The target was a putative bacterial GCN5-related N-acetyltransferase.

Target sequence: MRIRDYRPSDAPVLAQIYARSVRGIGPRFYTPEQVEAWAALAPTVERVREAYGDGRVALVAVDDDDRPVGFSDVEPDGHINFLYCAPEAAGRGTMSALVDLLEDRAAALGYPRLHVEASEAARPFLLRRGFTLVARRELRIGDVPIHNYAMEKWLGNGRE

Starting nanobody, numbered sequentially along the chain: QVQLQESGGGLVQAGGSLRLSCAASGRTSSYPAMAWFRQTPGKEREFVAAINWNQGTTLYADSVKGRLTISRGNAKNTVSLQMNVLKPDDTAVYYCAAGRRLEPKPYAYWGQGTQVTVSS

The two are predicted to dock like this:
């Protein structure tokens, strides 16, 4: 498993990884209705290409055949919009490798802070990576109530 | 590059209802998150509710959950705030805001505000 920059040809697989990840891990923390509402937010291929064509840092974890198994990104304001891996890549260090390289890239660009809206599944992982909880967020997807967590990490020494 | 116009404010008796509306114009495609904030004299602006206009996902402040409902309006790039069972404490200037994502923190663009006054 290795990390590389996103290419437009990755977009169909990334869109599939989103929905597969949500349906794979989501049931451990959310109701079936919540999981399906969240999975339905999966981006289209066109939406992935549009978002990842805007100059943000977009990283893809790939297997030995260069097939995507995970992806993440960071926007110029330090926002991580996606952080997902395929169920078959879960628990194998894929998420850690993605976040490590994202942090290195963000620090090199001078971004002072990373921030993300983390699911129940991602929260303990991000806590171990040095993110801190800012707030629990109570959302609705259509009529379906669901929660996640605003979390952040200050890069470098966050103290004065 | 985004202009916001609020409407629907006014005077209402406690227990009544009011519907606020906000229309966005300009380069709205990059700013799908629309929100309502409110402010009473001498206090900071308080987040009320937000909606991602493209996805329909919503976020509410705990203080207003169950009484206030944000939704897409009938016209494109329009959002509404339905306010029910109004209390004198809901008296404030209500501001529409637009940004890139749903957050309870300040947004990039703001309307001029509309006054809501709830009398006992």
């Amino acid at each position: 498993m290795r990390i590389r920059d996103y290419r437009p040809s990755d977009a169909p697989v990334l869109a599939q990884i989103y929905a597969r990840s949500v349906r794979g891990i989501g049931p451990r923390f959310y109701t079936p209705e919540q999981v399906e509402a969240w999975a339905a937010l999966a981006p289209t291929v066109e939406r992935v290409r549009e978002a990842y064509g805007d100059g943000r840092v977009a990283l893809v974890a790939v297997d030995d055949d260069d097939r995507p198994v995970g992806f993440s990104d960071v926007e110029p304001d330090g926002h991580i919009n996606f952080l997902y891996c395929a169920p078959e890549a879960a628990g194998r260090g894929t998420m850690s490798a993605l976040v490590d390289l994202l942090e290195d890239r963000a620090a090199a660009l001078g971004y002072p802070r990373l921030h993300v809206e983390a699911s129940e599944a991602a929260r303990p992982f991000l806590l171990r990576r040095g993110f801190t909880l800012v707030a629990r967020r109570e959302l609705r997807i259509g009529d379906v109530p669901i929660h996640n967590y605003a979390m952040e990490k200050w890069l470098g020494n966050g103290r004065e | 590059q985004v202009q916001l116009q609020e409407s629907g404010g006014g005077l209402v008796q406690a227990g009544g209802s009011l519907r606020l509306s906000c229309a966005a114009s300009g380069r709205t495609s990059s700013y799908p998150a629309m929100a309502w904030f409110r402010q009473t004299p001498g206090k900071e602006r308080e987040f009320v509710a937000a909606i991602n206009w493209n996805q329909g996902t919503t976020l509410y402040a705990d203080s207003v959950k169950g009484r206030l409902t944000i939704s897409r309006g009938n016209a494109k790039n329009t959002v509404s705030l339905q306010m029910n069972v109004l209390k004198p404490d809901d008296t404030a200037v209500y501001y529409c805001a637009a940004g890139r994502r749903l957050e309870p923190k300040p947004y990039a663009y703001w309307g001029q505000g509309t006054q809501v006054t709830v009398s006992s």

All structures and binding outcomes here are computer predictions, not measurements.

The way I see it, Thr58→Gln in the binder's CDR2 was a gain for predicted binding. Thr58 already made a backbone-to-backbone hydrogen bond with Arg140, on a target strand. Glutamine kept it, lay against Arg140 and added a hydrogen bond to the backbone of Gly142 in the adjoining loop, probably thanks to its longer polar side chain. This variant became the parent sequence.

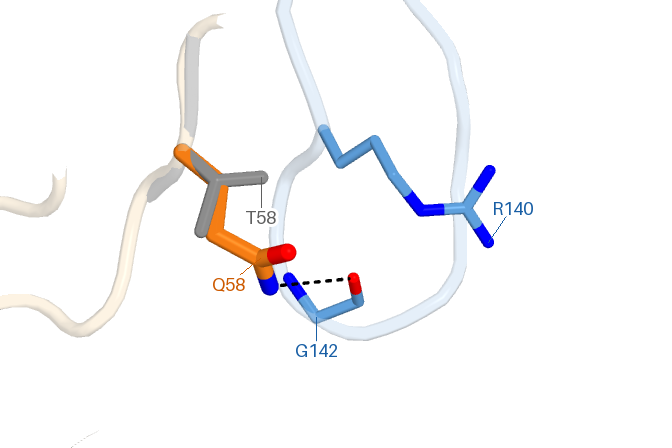
Thr58→Gln beside target Arg140 and Gly142, with the old side chain in gray, the new in orange and target residues in blue. These views use one predicted model apiece and draw its polar contacts as dashes; the discussion ignores those that don't recur across predictions.

With Lys105→Ser in CDR3, the binder was predicted to hold the target much as before. Lysine had sat near the target's like-charged Arg113, while serine made no lasting contact. Any repulsion was apparently too weak to matter, and Lys105 stayed.

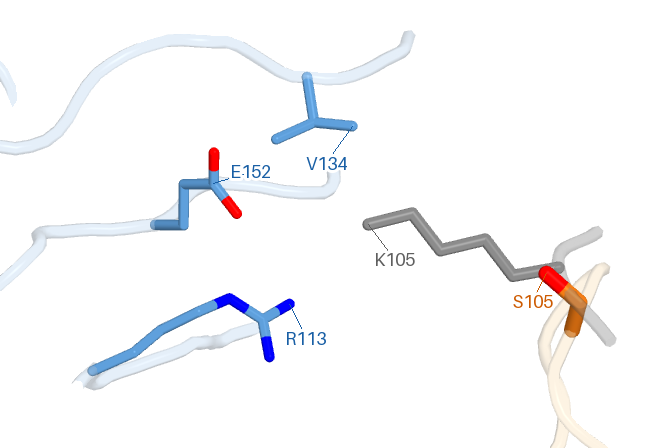
Lys105→Ser near target Arg113, Val134 and Glu152.

Leu59→Met/Arg101→Tyr drew a verdict of heavy predicted loss. In the parent, Leu59 of CDR2 rested on the target strand from Arg137 to Leu139, and Arg101 of CDR3 formed salt bridges with the target's Glu75 and Asp77 while leaning on His79. The variant could not be placed reliably and was dropped. Tyrosine cannot make those salt bridges, a likely cause, though methionine may have contributed.

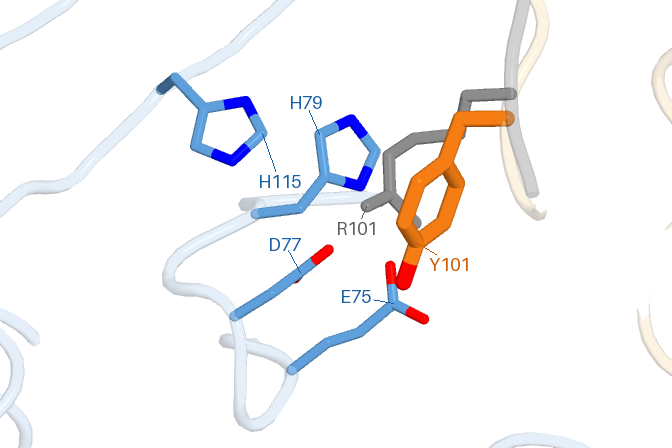
Arg101→Tyr overlaid on the parent's pose, with target Glu75, Asp77, His79 and His115.

I read Asn54→Phe/Pro106→Gly, in CDR2 and CDR3 respectively, as a gain for modelled binding. Neither position touched the target consistently before or after, and the only new feature put binder Glu103 near the like-charged target Glu117. The contacts therefore did not explain the gain. Both substitutions entered the parent sequence.

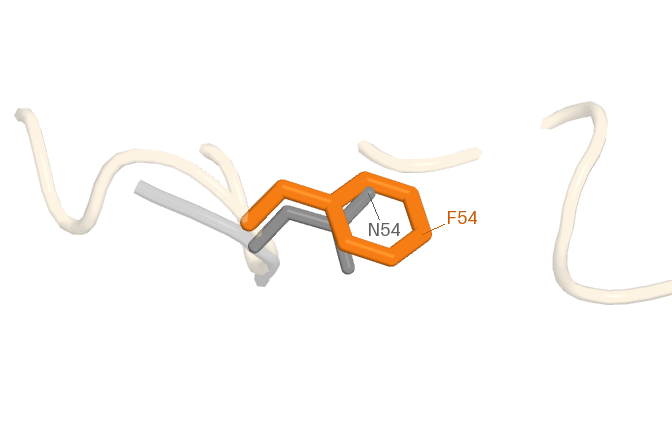
Asn54→Phe, with no target residue near enough to be drawn.

Once Leu59→Val/Arg101→Lys was introduced, the binder was expected to bind far more loosely. No dependable pose emerged, and the pair was discarded. Lysine keeps the positive charge but lacks arginine's broad, flat guanidinium group, which may be needed to span the target's Glu75 and Asp77. The shorter valine could also have weakened the contact with target Arg137 and Leu139.

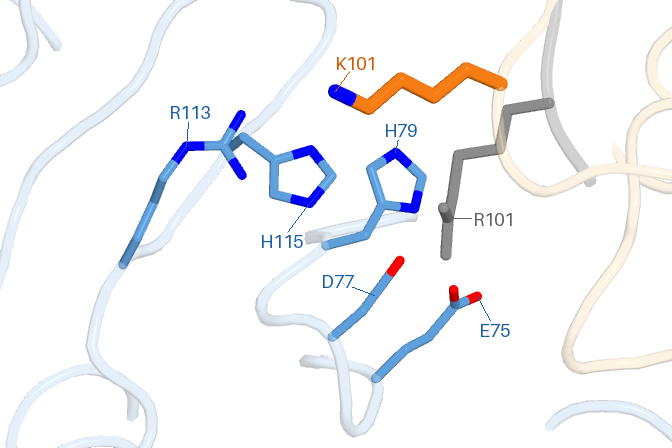
Arg101→Lys among target Glu75, Asp77, His79, Arg113 and His115.

For Arg101→Glu/Leu102→Val in CDR3, the computed verdict was a large loss. Again the binder found no convincing position, and the parent stood. Glutamate would bring a negative charge to the target's two carboxylates, an obvious mismatch. Leu102 had made a backbone hydrogen bond to target Arg137, and a β-branched valine might have disturbed it too.

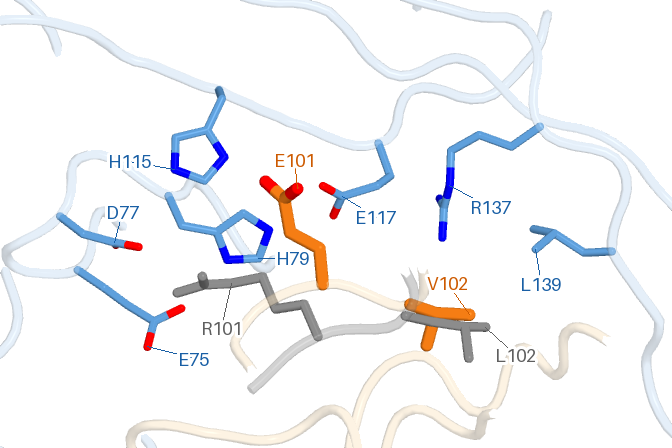
Arg101→Glu/Leu102→Val with surrounding target residues, including Glu75, Asp77 and Arg137.

To my eye, Gly56→Tyr/Leu59→Arg in CDR2 was a non-event for predicted binding. Gly56 had only grazed the target's Arg140 and Gly142, whereas tyrosine made a backbone hydrogen bond with Gly142. Arg59 preserved leucine's contacts with target Arg137 and Leu139 but put its charge close to Arg137, which gained a salt bridge with binder Glu103. These effects may have cancelled, and neither substitution was kept.

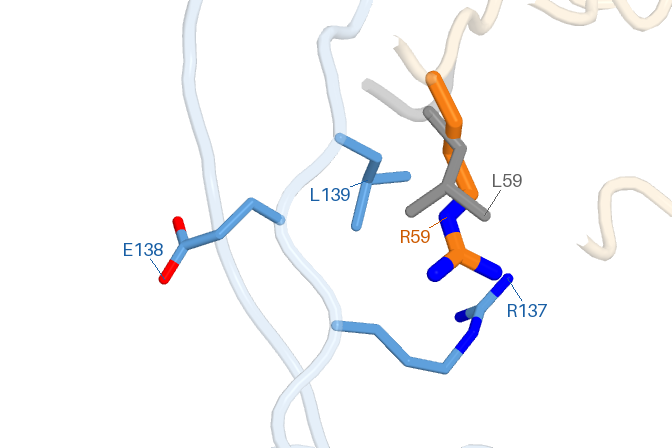
Leu59→Arg against target Arg137, Glu138 and Leu139.

With Gln55→Leu/Thr57→Val in CDR2, the binder was predicted to grip the target more tightly. Gln55 had brushed the target's helical Leu41, and leucine made no persistent contact. Valine sat against target Leu41 and Ile141 just as threonine had. Exchanging a hydroxyl for a methyl plausibly suited those hydrophobic neighbours, although the two substitutions were not separated. Both were carried forward.

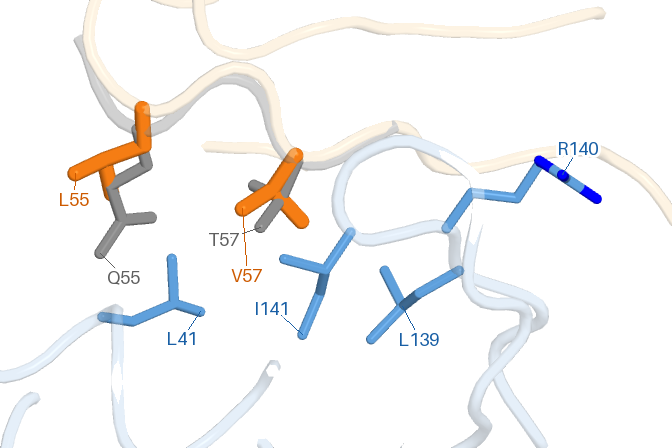
Gln55→Leu/Thr57→Val near target Leu41, Leu139, Arg140 and Ile141.

Arg100→Glu/Arg101→Asn in CDR3 came out as a severe predicted loss. The salt bridges to target Glu75 and Asp77 vanished, and the binder moved to a different pose at the target's N-terminus. There Glu100, replacing an arginine with no regular contact, paired with Arg2 and Arg7, while Asn101 hydrogen-bonded to the Ile3 backbone. These contacts evidently did not make up for the original site, and the variant was set aside.

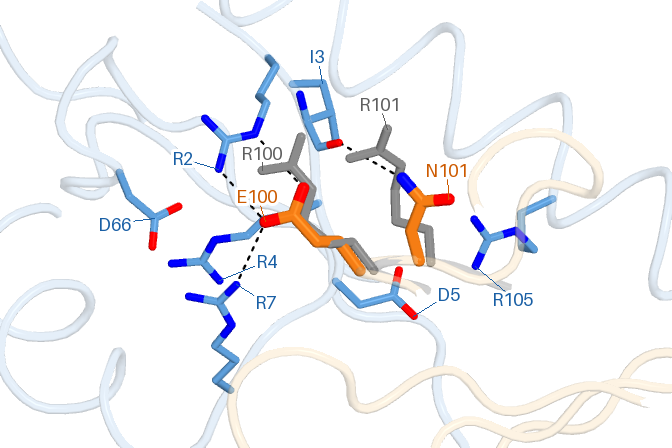
Arg100→Glu/Arg101→Asn near target Arg2, Ile3, Arg4, Asp5 and Arg7, with the parent superimposed on the variant's pose.

I took Phe54→Arg/Gln58→Leu as a loss for modelled binding. Phe54 had by now been skimming the target's helical Arg47, so arginine brought two positive charges together. Leu58 retained the contacts with target Arg140 but lost glutamine's hydrogen bond to Gly142, although binder Gly56 gained a backbone bond to that residue. Either substitution could have been responsible, and neither was retained.

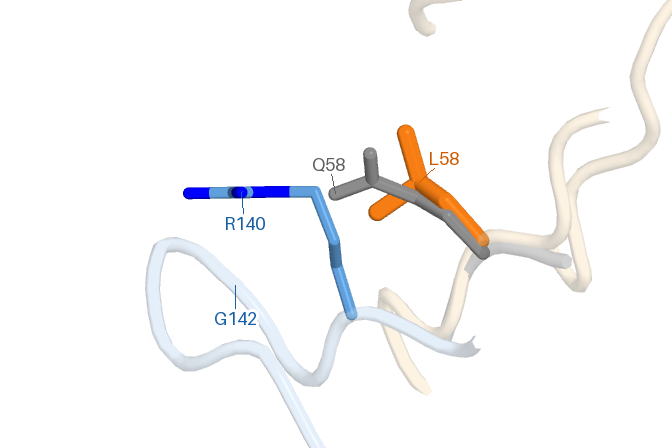
Gln58→Leu beside target Arg140 and Gly142.

Once Phe54→Ile/Gly56→Asn was in place, the binder was expected to bind more tightly. Isoleucine stayed at the fringe of target Arg47, like phenylalanine, while Asn56 turned a glancing contact into a backbone hydrogen bond with target Gly142. That bond had also appeared in variants that did not improve, so it was unlikely to be the whole explanation. This pair joined the parent sequence.

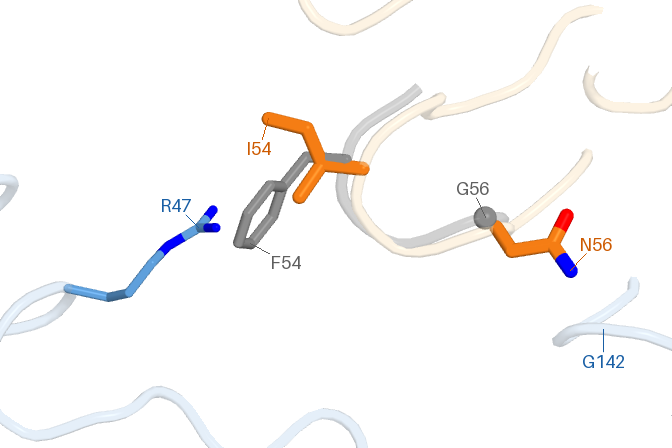
Phe54→Ile/Gly56→Asn with target Arg47 and Gly142.

The computed verdict on Asn56→Phe was a loss. The backbone bond to target Gly142 survived and the new residue also pressed against that glycine, so no missing contact accounted for it. Asparagine may simply suit this CDR2 turn better, since it readily adopts unusual backbone angles. Asn56 remained.

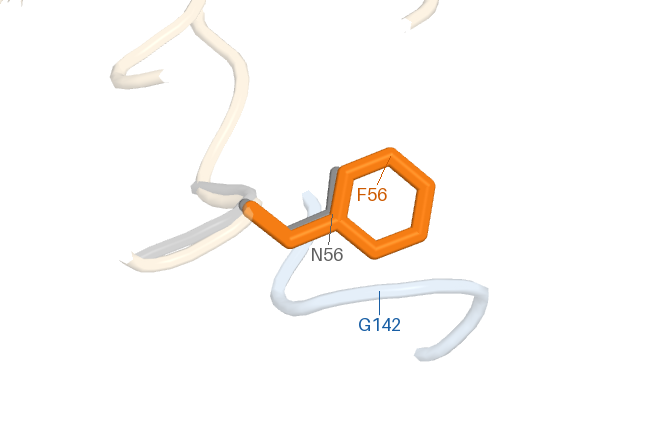
Asn56→Phe next to target Gly142.

As I see it, Val57→Met/Leu59→His was a major loss for predicted binding. Methionine only skimmed the target's Leu41 and Ile141, where valine had nestled, and histidine kept the contact with Leu139 but gave up Arg137. Binder Gln58 also lost its bond to target Gly142, and framework Tyr60 its backbone bond to target Glu138. This suggested a loosening along the whole strand, and the variant was rejected.

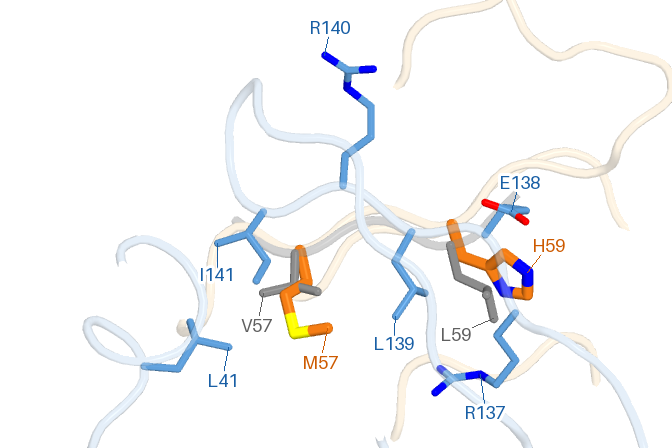
Val57→Met/Leu59→His along target Leu41 and Arg137 through Ile141.

With Arg100→Ser/Leu102→Gly, the binder was predicted to hold on far more weakly. Its placement became uncertain even with Arg101 intact. Arg100 had no stable target contact, and Leu102 bonded to target Arg137 through its backbone, which glycine could in principle still do. I suspect these flanking residues helped shape CDR3, and the parent kept both.

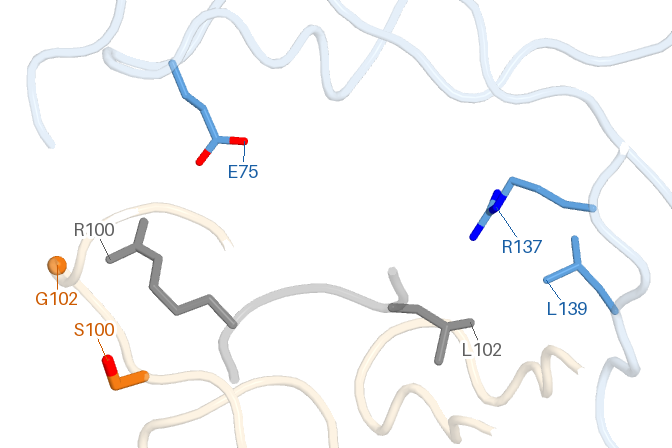
Arg100→Ser/Leu102→Gly overlaid on the parent's pose, with target Glu75, Arg137 and Leu139.

Leu55→Asn earned a neutral verdict in the predictions. Asparagine settled against target Leu41, which leucine had at this stage only brushed, but the closer contact brought no evident benefit. Leu55 stayed.

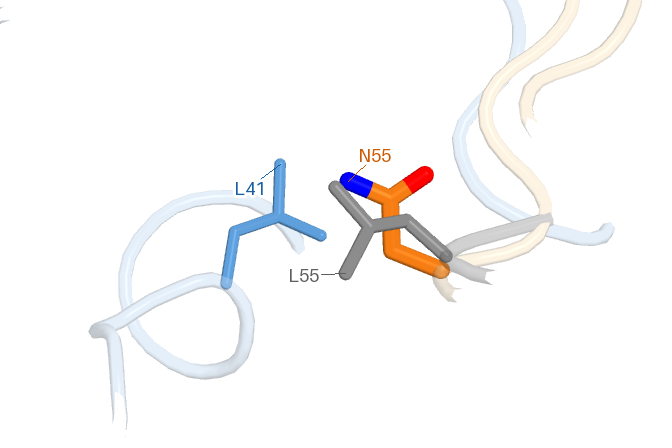
Leu55→Asn beside target Leu41.

I counted Leu55→Tyr as a non-event for modelled binding. Tyrosine reached both Leu41 and Arg47 of the target and hydrogen-bonded to the latter, while framework Lys65 stopped resting against target Glu138. Position 55 seemed tolerant of quite different side chains, and the parent was unchanged.

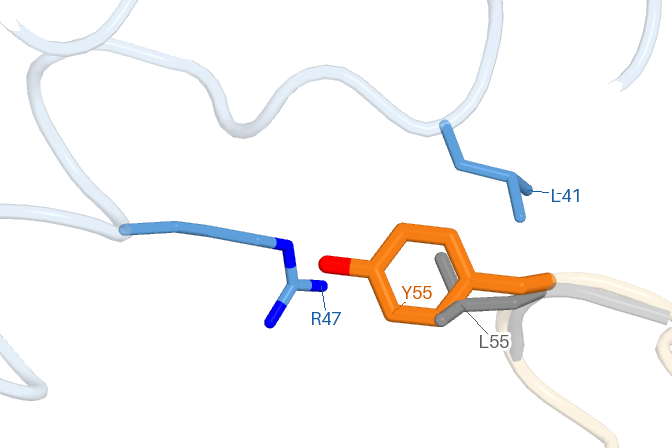
Leu55→Tyr with target Leu41 and Arg47.

Once Val57→Gln/Arg101→Asn was introduced, the binder was expected to bind much more loosely. No trustworthy pose was found, and the variant was dropped. Glutamine offered a polar group to the target's hydrophobic Leu41 and Ile141, and the short, neutral asparagine could not form salt bridges with Glu75 and Asp77. Both probably hurt.

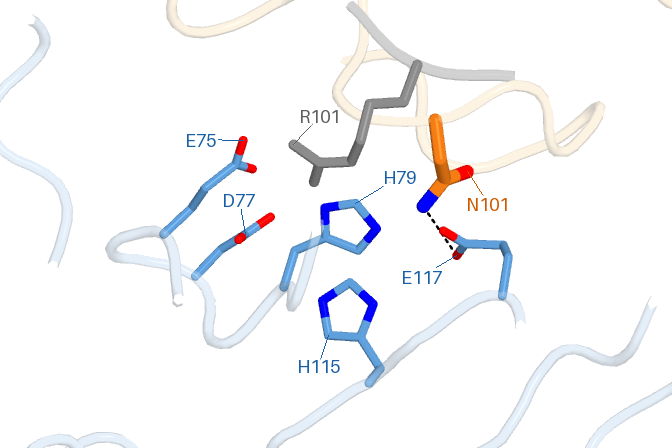
Arg101→Asn among target Glu75, Asp77, His79, His115 and Glu117.

The best design overall was thus the parent sequence carrying Asn54→Ile/Gln55→Leu/Gly56→Asn/Thr57→Val/Thr58→Gln/Pro106→Gly. It was predicted to bind far better than the starting nanobody, with a confidently modelled interface.

Final sequence: QVQLQESGGGLVQAGGSLRLSCAASGRTSSYPAMAWFRQTPGKEREFVAAINWILNVQLYADSVKGRLTISRGNAKNTVSLQMNVLKPDDTAVYYCAAGRRLEPKGYAYWGQGTQVTVSS

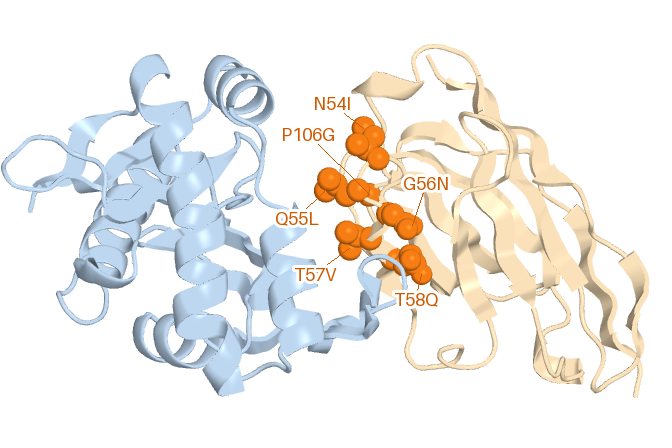
The whole final complex, with the target in pale blue, the binder in pale orange and side chains that differ from the start as orange spheres.

Taken together, the predictions favored a binder that ran CDR2 and the adjoining framework along the target's Arg137–Gly142 stretch. Binder residues 56, 58 and 60 made backbone hydrogen bonds with Gly142, Arg140 and Glu138 respectively, and binder Lys65 added a salt bridge to Glu138. The preferred side chains were asparagine rather than phenylalanine at 56, a compact hydrophobic valine at 57 against target Leu41 and Ile141, and glutamine at 58 to reach the Gly142 backbone. At 59, leucine covered target Arg137 and Leu139, and arginine was tolerated in one pairing.

In CDR3, the predictions favored Arg101 bridging the target's Glu75 and Asp77, with Arg100 and Leu102 left on either side. Every variant that replaced Arg101 fared far worse, even with lysine, although each carried a second substitution. Positions 55 and 105 accepted the replacements tried on their own, and extra contacts at 55 brought no predicted gain. The substitutions to avoid, on this computed evidence, were those that disturbed residues 100 to 102, put a long side chain at 57 or brought a positive charge at 54 toward target Arg47, bearing in mind that all of these were seen only in pairs.